User: The target is a putative phosphate transport regulator from Desulfurococcus.

Target sequence: MSLPRGRYFESMFSSIREHARTVEIGVSKLSELVSSIQGGVETVSRLYGELNRVEEHGDELKRSIMEELKATYLHPDDRENLLRFVLSLDDALGYAKSAGKRILIAVESGIVIDEKIQALMKEMTEKSLTASRKIIELFESMSRDPARALSISHEVEELEEKIDELRLEAIAMIYSACSREVKPECLVLPQIVDDIEGISDVFEDIADIYRLFAVSR

Starting minibinder: MSEAYKLMIRILNERMEVYREAKRRLASGSGGSLEENEAAVEQALINVQYQIFMTAKEAQHALKKSKKTGDTSDYFTMMSLVNKYAEEISQ

In silico complex, binder last:
């Protein structure tokens, strides 16, 4: 008698949803950190410490889920898709930690982060936080309401498009501000902005994986 | 093409023209002392190098995005200028 394929697959999604909630917390901490840039090094350092601990917890979840994937009887396609989801969620936390670390380094070094660029970064992280919540809803809807899951996947894509537009606005401001003199902020700010956009890129990848997964069902 | 890409390309072209003018002044000896003309070339070169590097970085981002659309025109537009100007300043 063959094992029920959907039961093991659904059990693993409980673990993946817990991982996705951890990612949402990490993005929330990054958003708080970005909003606090002008609050000084002590505040930014504390918030980075909180973000780093969230990323450490997410890394522990990733390792636990990967061990469970090895031990659980799953169809090879289901194992592959679950693995891609987990690795993508881990990447999103990695981007959030990287952005927070670079902001901390910039503030510690006395690098000025212009308020207009901070405002764009804040808007990017707030939309990324919304997208992280949509990813949780996507995972909750996949088996019970495929039409809703598909709709959510397109909302994630729309959010990523808006975040990419904000990224380009920030990059253009940096280039214009750096047109006569290349200062330390000219080197670090594009990297921070790209890390933040990397979060939503990963969420769009998850939405793409779902759409391919839905078609094959 | 987005307005940000257009602005980036405009700045790259403008910086390249400043570099070319500085090189001409150094070669002809016009516009200032030798030391002043050499300093102008060095500063213009730094500004072009920065913009070339950041334009190439943005082109790679556009290439990544083109996987979904199949439209690589922004990538090739930016990389064409990057490669052309990188070659010119290496002389």

All structures and effects on binding here are a prediction model's plausible guesses, not measurements. What do Y5W and K68Y do to the binder?

Reply: Together they are predicted to be harmful. They enlarge an aromatic residue in helix 1 and remove a positive charge from helix 2. Neither the starting binder nor this variant docks with confidence, so contacts cannot explain the decline.

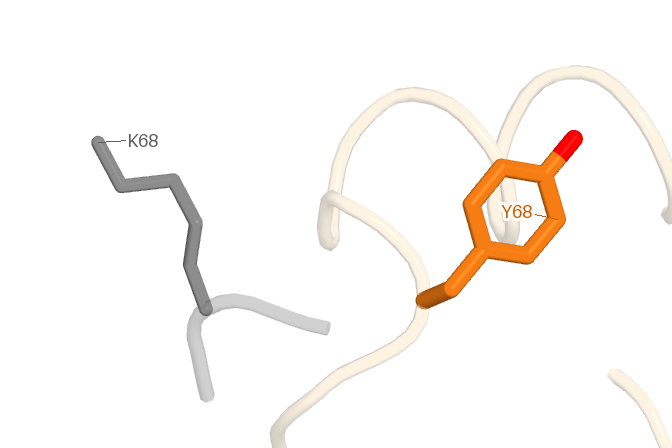
K68Y with the old binder laid onto the new pose, the old side chain gray and the new one orange; target residues, blue in close-ups, are too distant to appear. Only one of the repeated predictions is pictured each time, with dashes for its possible hydrogen bonds; the discussion ignores those that don't recur across predictions.

User: What about A4S with L7K?

Reply: This pair is predicted to be harmless but brings no gain. Both edits make helix 1 more polar, and the binder's placement stays uncertain.

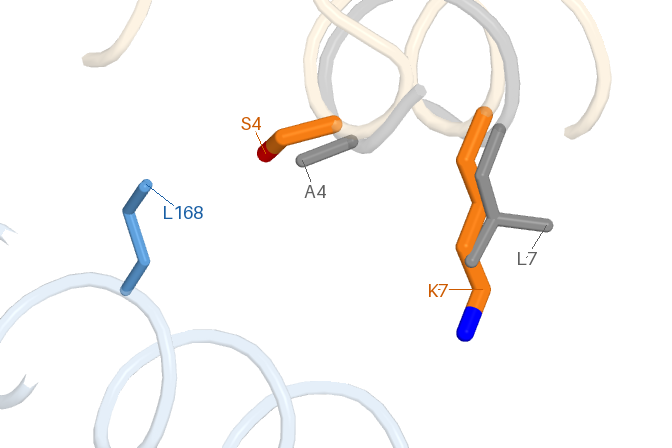
A4S and L7K near target Leu168, with the old binder laid onto the new pose.

User: And L7E with E58N?

Reply: The predicted effect is neutral. Helix 1 gains a negative charge and helix 2 loses one, without a reliable binding mode emerging.

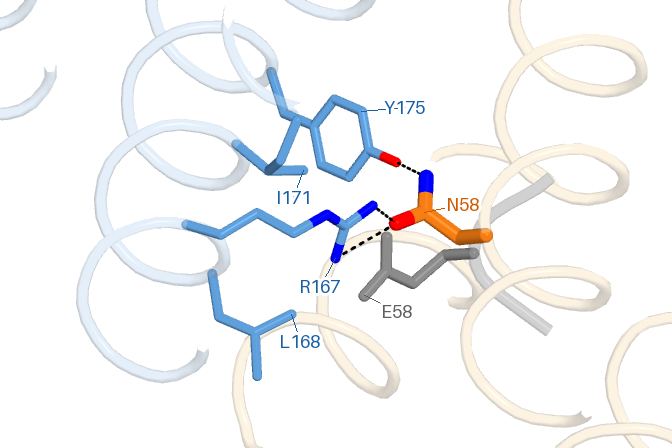
E58N with target Arg167, Leu168, Ile171 and Tyr175.

User: How do E58D and H61Y fare?

Reply: They are predicted to be harmless, and no more than that. Shortening the acid and swapping histidine for tyrosine, both in helix 2, leaves the docking unresolved.

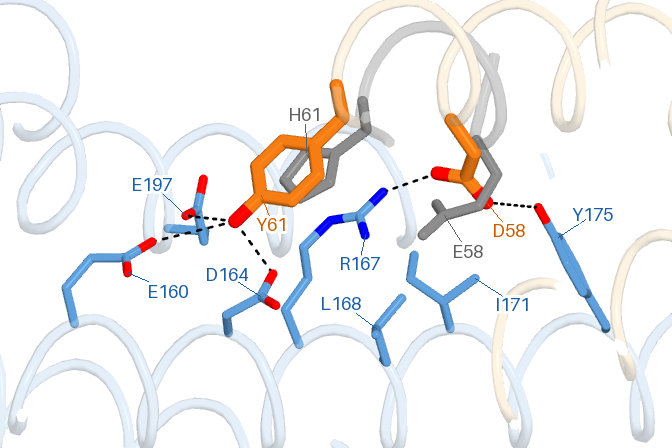
H61Y and E58D with target residues including Asp164, Arg167 and Ile171.

User: What does E58W do alone?

Reply: It is predicted to be harmful. A bulky ring system replaces the acid, but there are no trustworthy contacts to show why that hurts.

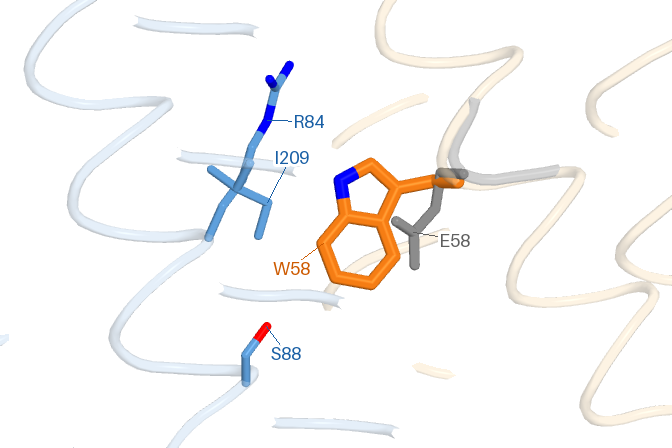
E58W with target Arg84, Ser88 and Ile209, the old binder laid onto the new pose.

User: What about M8F with K65N?

Reply: The prediction is essentially unchanged. An aromatic ring in helix 1 and the loss of a charge in helix 2 do not settle where the binder sits.

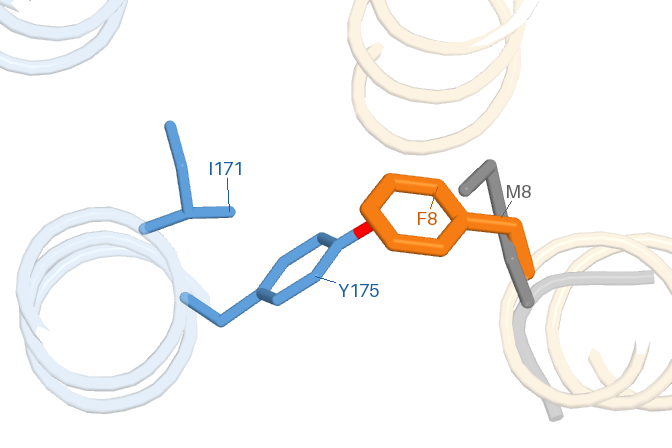
M8F near target Ile171 and Tyr175, with the old binder laid onto the new pose.

User: And I11V?

Reply: That edit is predicted to be harmless, with no benefit. The smaller valine in helix 1 makes no consistent contact with the target. The starting sequence is still the best design so far.

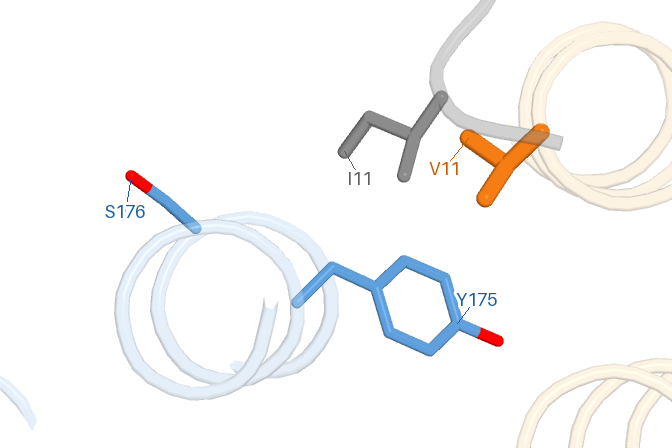
I11V with target Tyr175 and Ser176.

User: What happens with I11R and R15Q?

Reply: This variant is predicted to be helpful and becomes the best design so far. Where the placement was uncertain, binder Arg11 now lies against target Tyr175 and Ser176 and hydrogen-bonds to the serine. Binder Gln15, a turn further along helix 1, just grazes target Ser179. Arginine's long stem and polar tip plausibly suit this aromatic and polar patch, but the edits come together, so neither can take the credit alone.

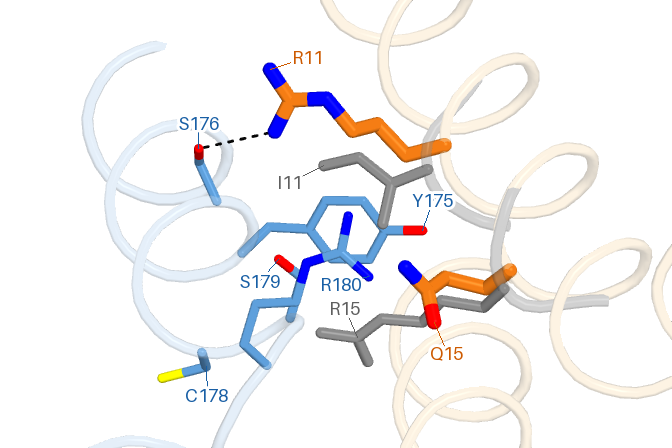
I11R and R15Q with target Tyr175, Ser176, Cys178, Ser179 and Arg180.

User: Building on that, what does Y50W do?

Reply: It is predicted to be helpful and is kept. In helix 2, binder Tyr50 touches target Cys178, Val182, Cys186 and Leu187. Tryptophan exchanges the Leu187 contact for target Tyr175 and preserves a hydrogen bond to the Cys186 backbone. Hydrogen bonds also appear from binder Arg11 to target Ser179, and from binder Asn47 and Gln51 to the backbones of target Arg180 and Ser179, respectively. The benefit may come from this closer fit of the neighbors rather than from the ring itself.

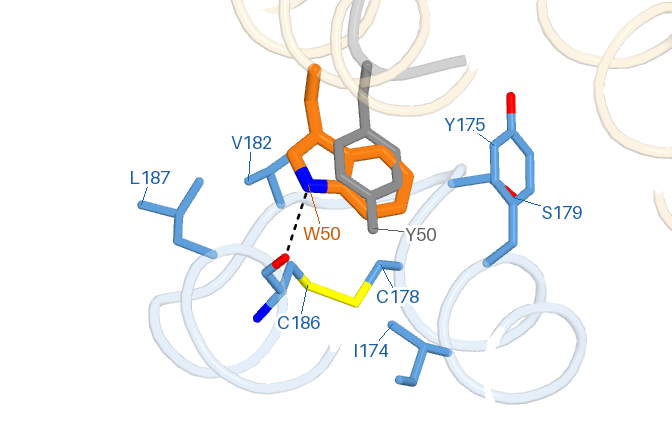
Y50W among target residues including Tyr175, Cys178, Val182 and Cys186.

User: How about L12E?

Reply: It is predicted to be very harmful. Binder Leu12 in helix 1 only brushes target Tyr175, and glutamate finds no stable partner. Elsewhere, binder Tyr5 loses contact with target Leu168, binder Glu58 leaves target Ile171, and binder Gln51 loses its bond to the target Ser179 backbone. An unpaired charge at the edge of the interface may disturb how both helices sit.

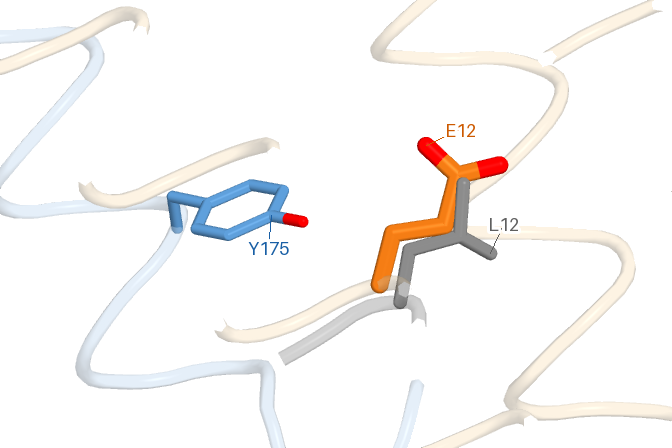
L12E beside target Tyr175.

User: What does Q51T do?

Reply: This edit is predicted to be helpful, giving a new best design so far. Binder Gln51 in helix 2 rests on target Tyr175 and hydrogen-bonds to it and to the Ser179 backbone. Threonine instead sits against Ser179, with a backbone hydrogen bond to Tyr175. Binder Leu7 and Gln15 gain packing against target Ala172 and Ser179, respectively, and binder Asn47 bonds to the target Val182 backbone, although binder Arg11 loses its bond to Ser179. A shorter side chain may let the helices approach more closely.

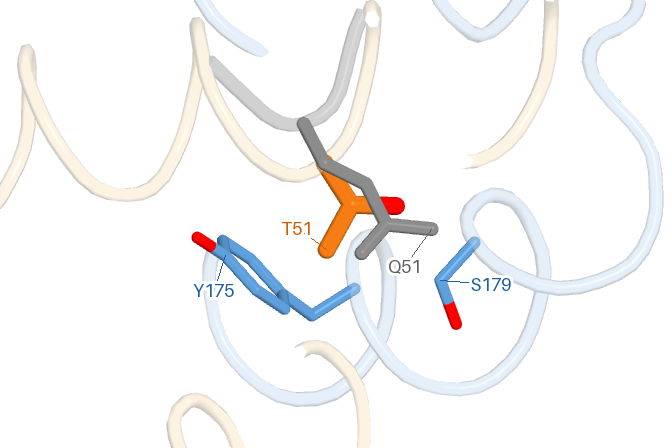
Q51T with target Tyr175 and Ser179.

User: And M8W?

Reply: The predicted effect is harmful, so methionine stays. Binder Met8 in helix 1 contacts target Ile171 and Tyr175, whereas tryptophan keeps only Tyr175. Some contacts appear elsewhere, such as binder Met54 with target Ile171, but binder Ala4 and Tyr5 come away from target Leu168, and binder Leu7 from target Ala172. The rigid indole probably props up the start of helix 1, where flexible methionine can lie flat.

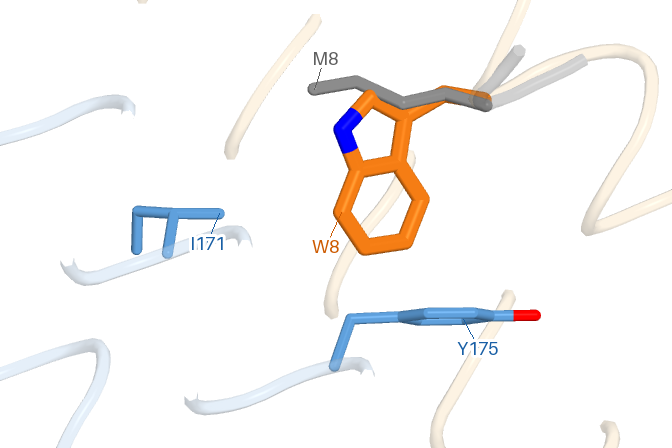
M8W with target Ile171 and Tyr175, the old binder laid onto the new pose.

User: What about L7F?

Reply: It is predicted to be helpful and joins the best design so far. This helix 1 position shifts its contact from target Ala172 to Ser176. Binder Arg11 also gains a hydrogen bond to the target Ser176 backbone, and both touches and hydrogen-bonds to target Ser179. The phenyl ring may steady that arginine, which lies one helical turn away.

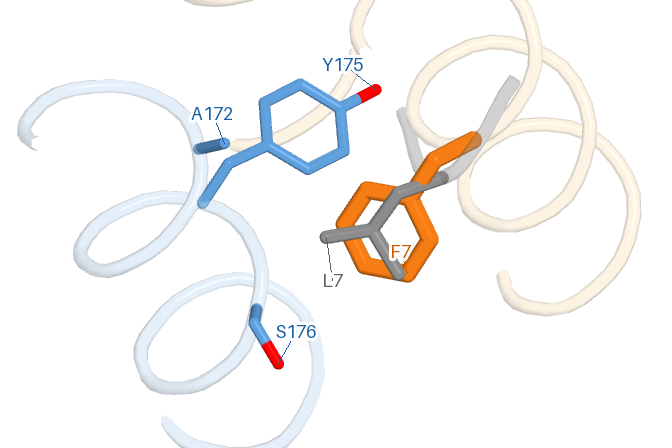
L7F with target Ala172, Tyr175 and Ser176.

User: What if W50Y restores the tyrosine?

Reply: The reversal is predicted to be harmless, but with no gain, Trp50 stays. Tyrosine gives up target Ile174 and picks up Leu187, while keeping the other contacts, including target Tyr175 and the Cys186 backbone bond. Elsewhere there is a trade: for example, binder Phe7 reaches target Tyr175 while binder Met8 leaves target Ile171 and Ala172. With binder Thr51 and Phe7 present, either ring seems to serve, so tryptophan's earlier advantage apparently depends on its surroundings.

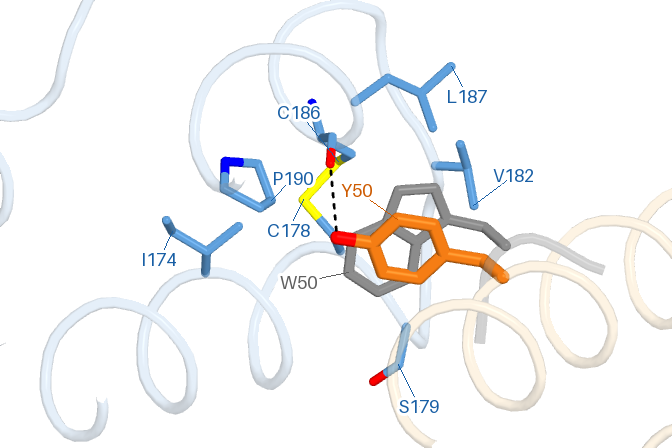
W50Y among target residues including Ile174, Val182, Cys186 and Leu187.

User: How does L12V fare?

Reply: It makes little predicted difference and is not kept. Valine loses leucine's faint touch on target Tyr175. Glutamate loses that touch too, which suggests that the damage from L12E comes from its charge or polarity rather than from the missing contact.

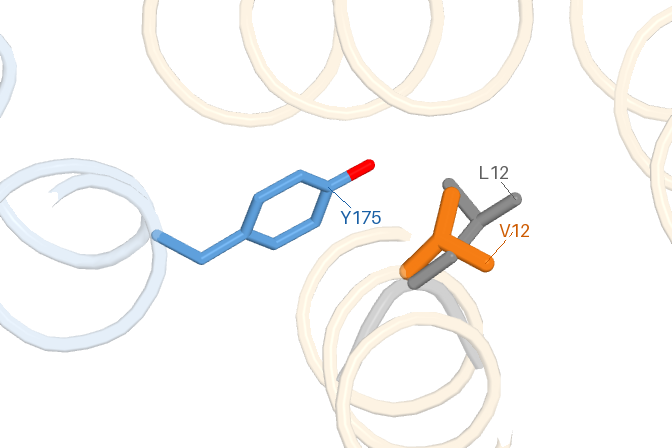
L12V beside target Tyr175.

User: And T51L?

Reply: That is predicted to be very harmful, so threonine stays. Leucine meets the same target residues, Tyr175 and Ser179, so its own contacts do not explain the drop. Binder Arg11, however, loses its packing against Tyr175 and its bond to the target Ser176 backbone. Backbone hydrogen bonding to Tyr175 also moves from binder Met8 to binder Met54 and Thr55. The bulkier leucine may push the target's tyrosine away from helix 1.

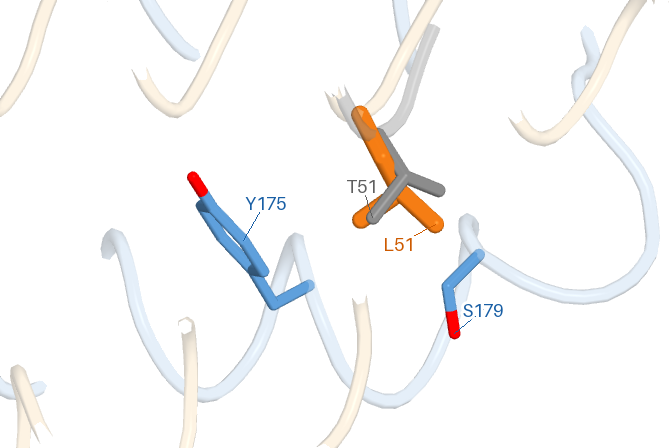
T51L with target Tyr175 and Ser179.

User: What do Q15E and W50Y do together?

Reply: The pair is predicted to be helpful, and both edits are kept. Binder Gln15 lies against target Ser179 and Arg180, while glutamate keeps the Arg180 contact and adds a salt bridge to it. Binder Tyr50 again trades target Ile174 for Leu187, and binder Asn47 loses its bonds to the target backbone. Since W50Y alone is neutral in the same design, the new charge pair is the likely source of the gain, though Q15E is never tried alone.

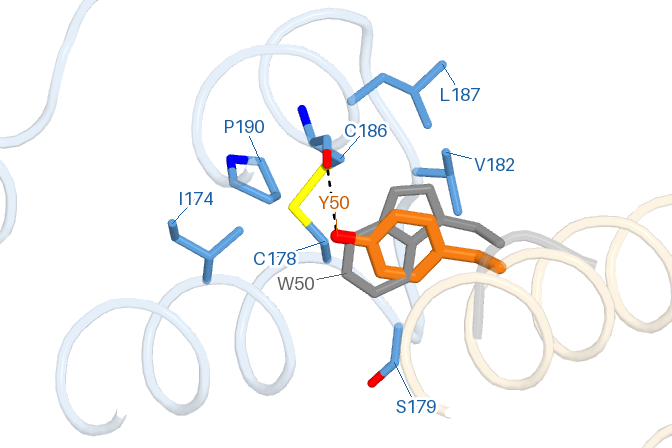
W50Y with target residues including Ile174, Cys178, Cys186 and Leu187.

User: Which design is best overall, and what does this target want from a binder?

Reply: That last variant is best, with a confidently modelled interface and a large predicted improvement over the start. Its net edits are L7F, I11R, R15E and Q51T.

Final sequence: MSEAYKFMIRRLNEEMEVYREAKRRLASGSGGSLEENEAAVEQALINVQYTIFMTAKEAQHALKKSKKTGDTSDYFTMMSLVNKYAEEISQ

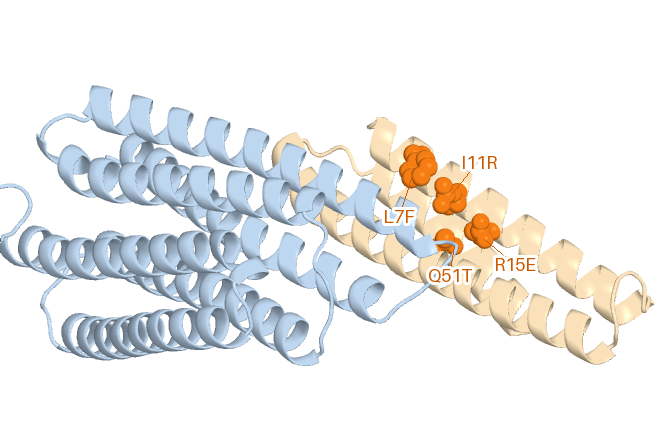
The final complex, with the target pale blue, the binder pale orange and side chains that differ from the start as orange spheres.

The predictions favor a binder that surrounds target Tyr175 and follows its helix toward Arg180. On binder helix 1, that means an aromatic Phe7, a flexible Met8, an Arg11 that lies along the tyrosine and hydrogen-bonds to target Ser176 and Ser179, and an acidic Glu15 that joins binder Glu14 in pairing with target Arg180. On helix 2, they favor a small threonine at 51 and, at 50, a tyrosine or tryptophan that covers the nonpolar patch around target Val182 and bonds to the Cys186 backbone.

Further along the modelled interface, binder Ala4 and Tyr5 cover target Leu168, binder Glu58 pairs with target Arg167, and binder Lys57, Lys64, Lys65 and Lys68 meet an acidic stretch that includes target Asp194, Glu197, Asp201 and Glu204. Their importance is less certain, since none is edited once the binder docks reliably.

The predictions disfavor tryptophan at binder position 8 and, most strongly, glutamate at 12 or leucine at 51. Near target Tyr175, they favor a close fit without excess bulk, and a negative charge only where it has a partner.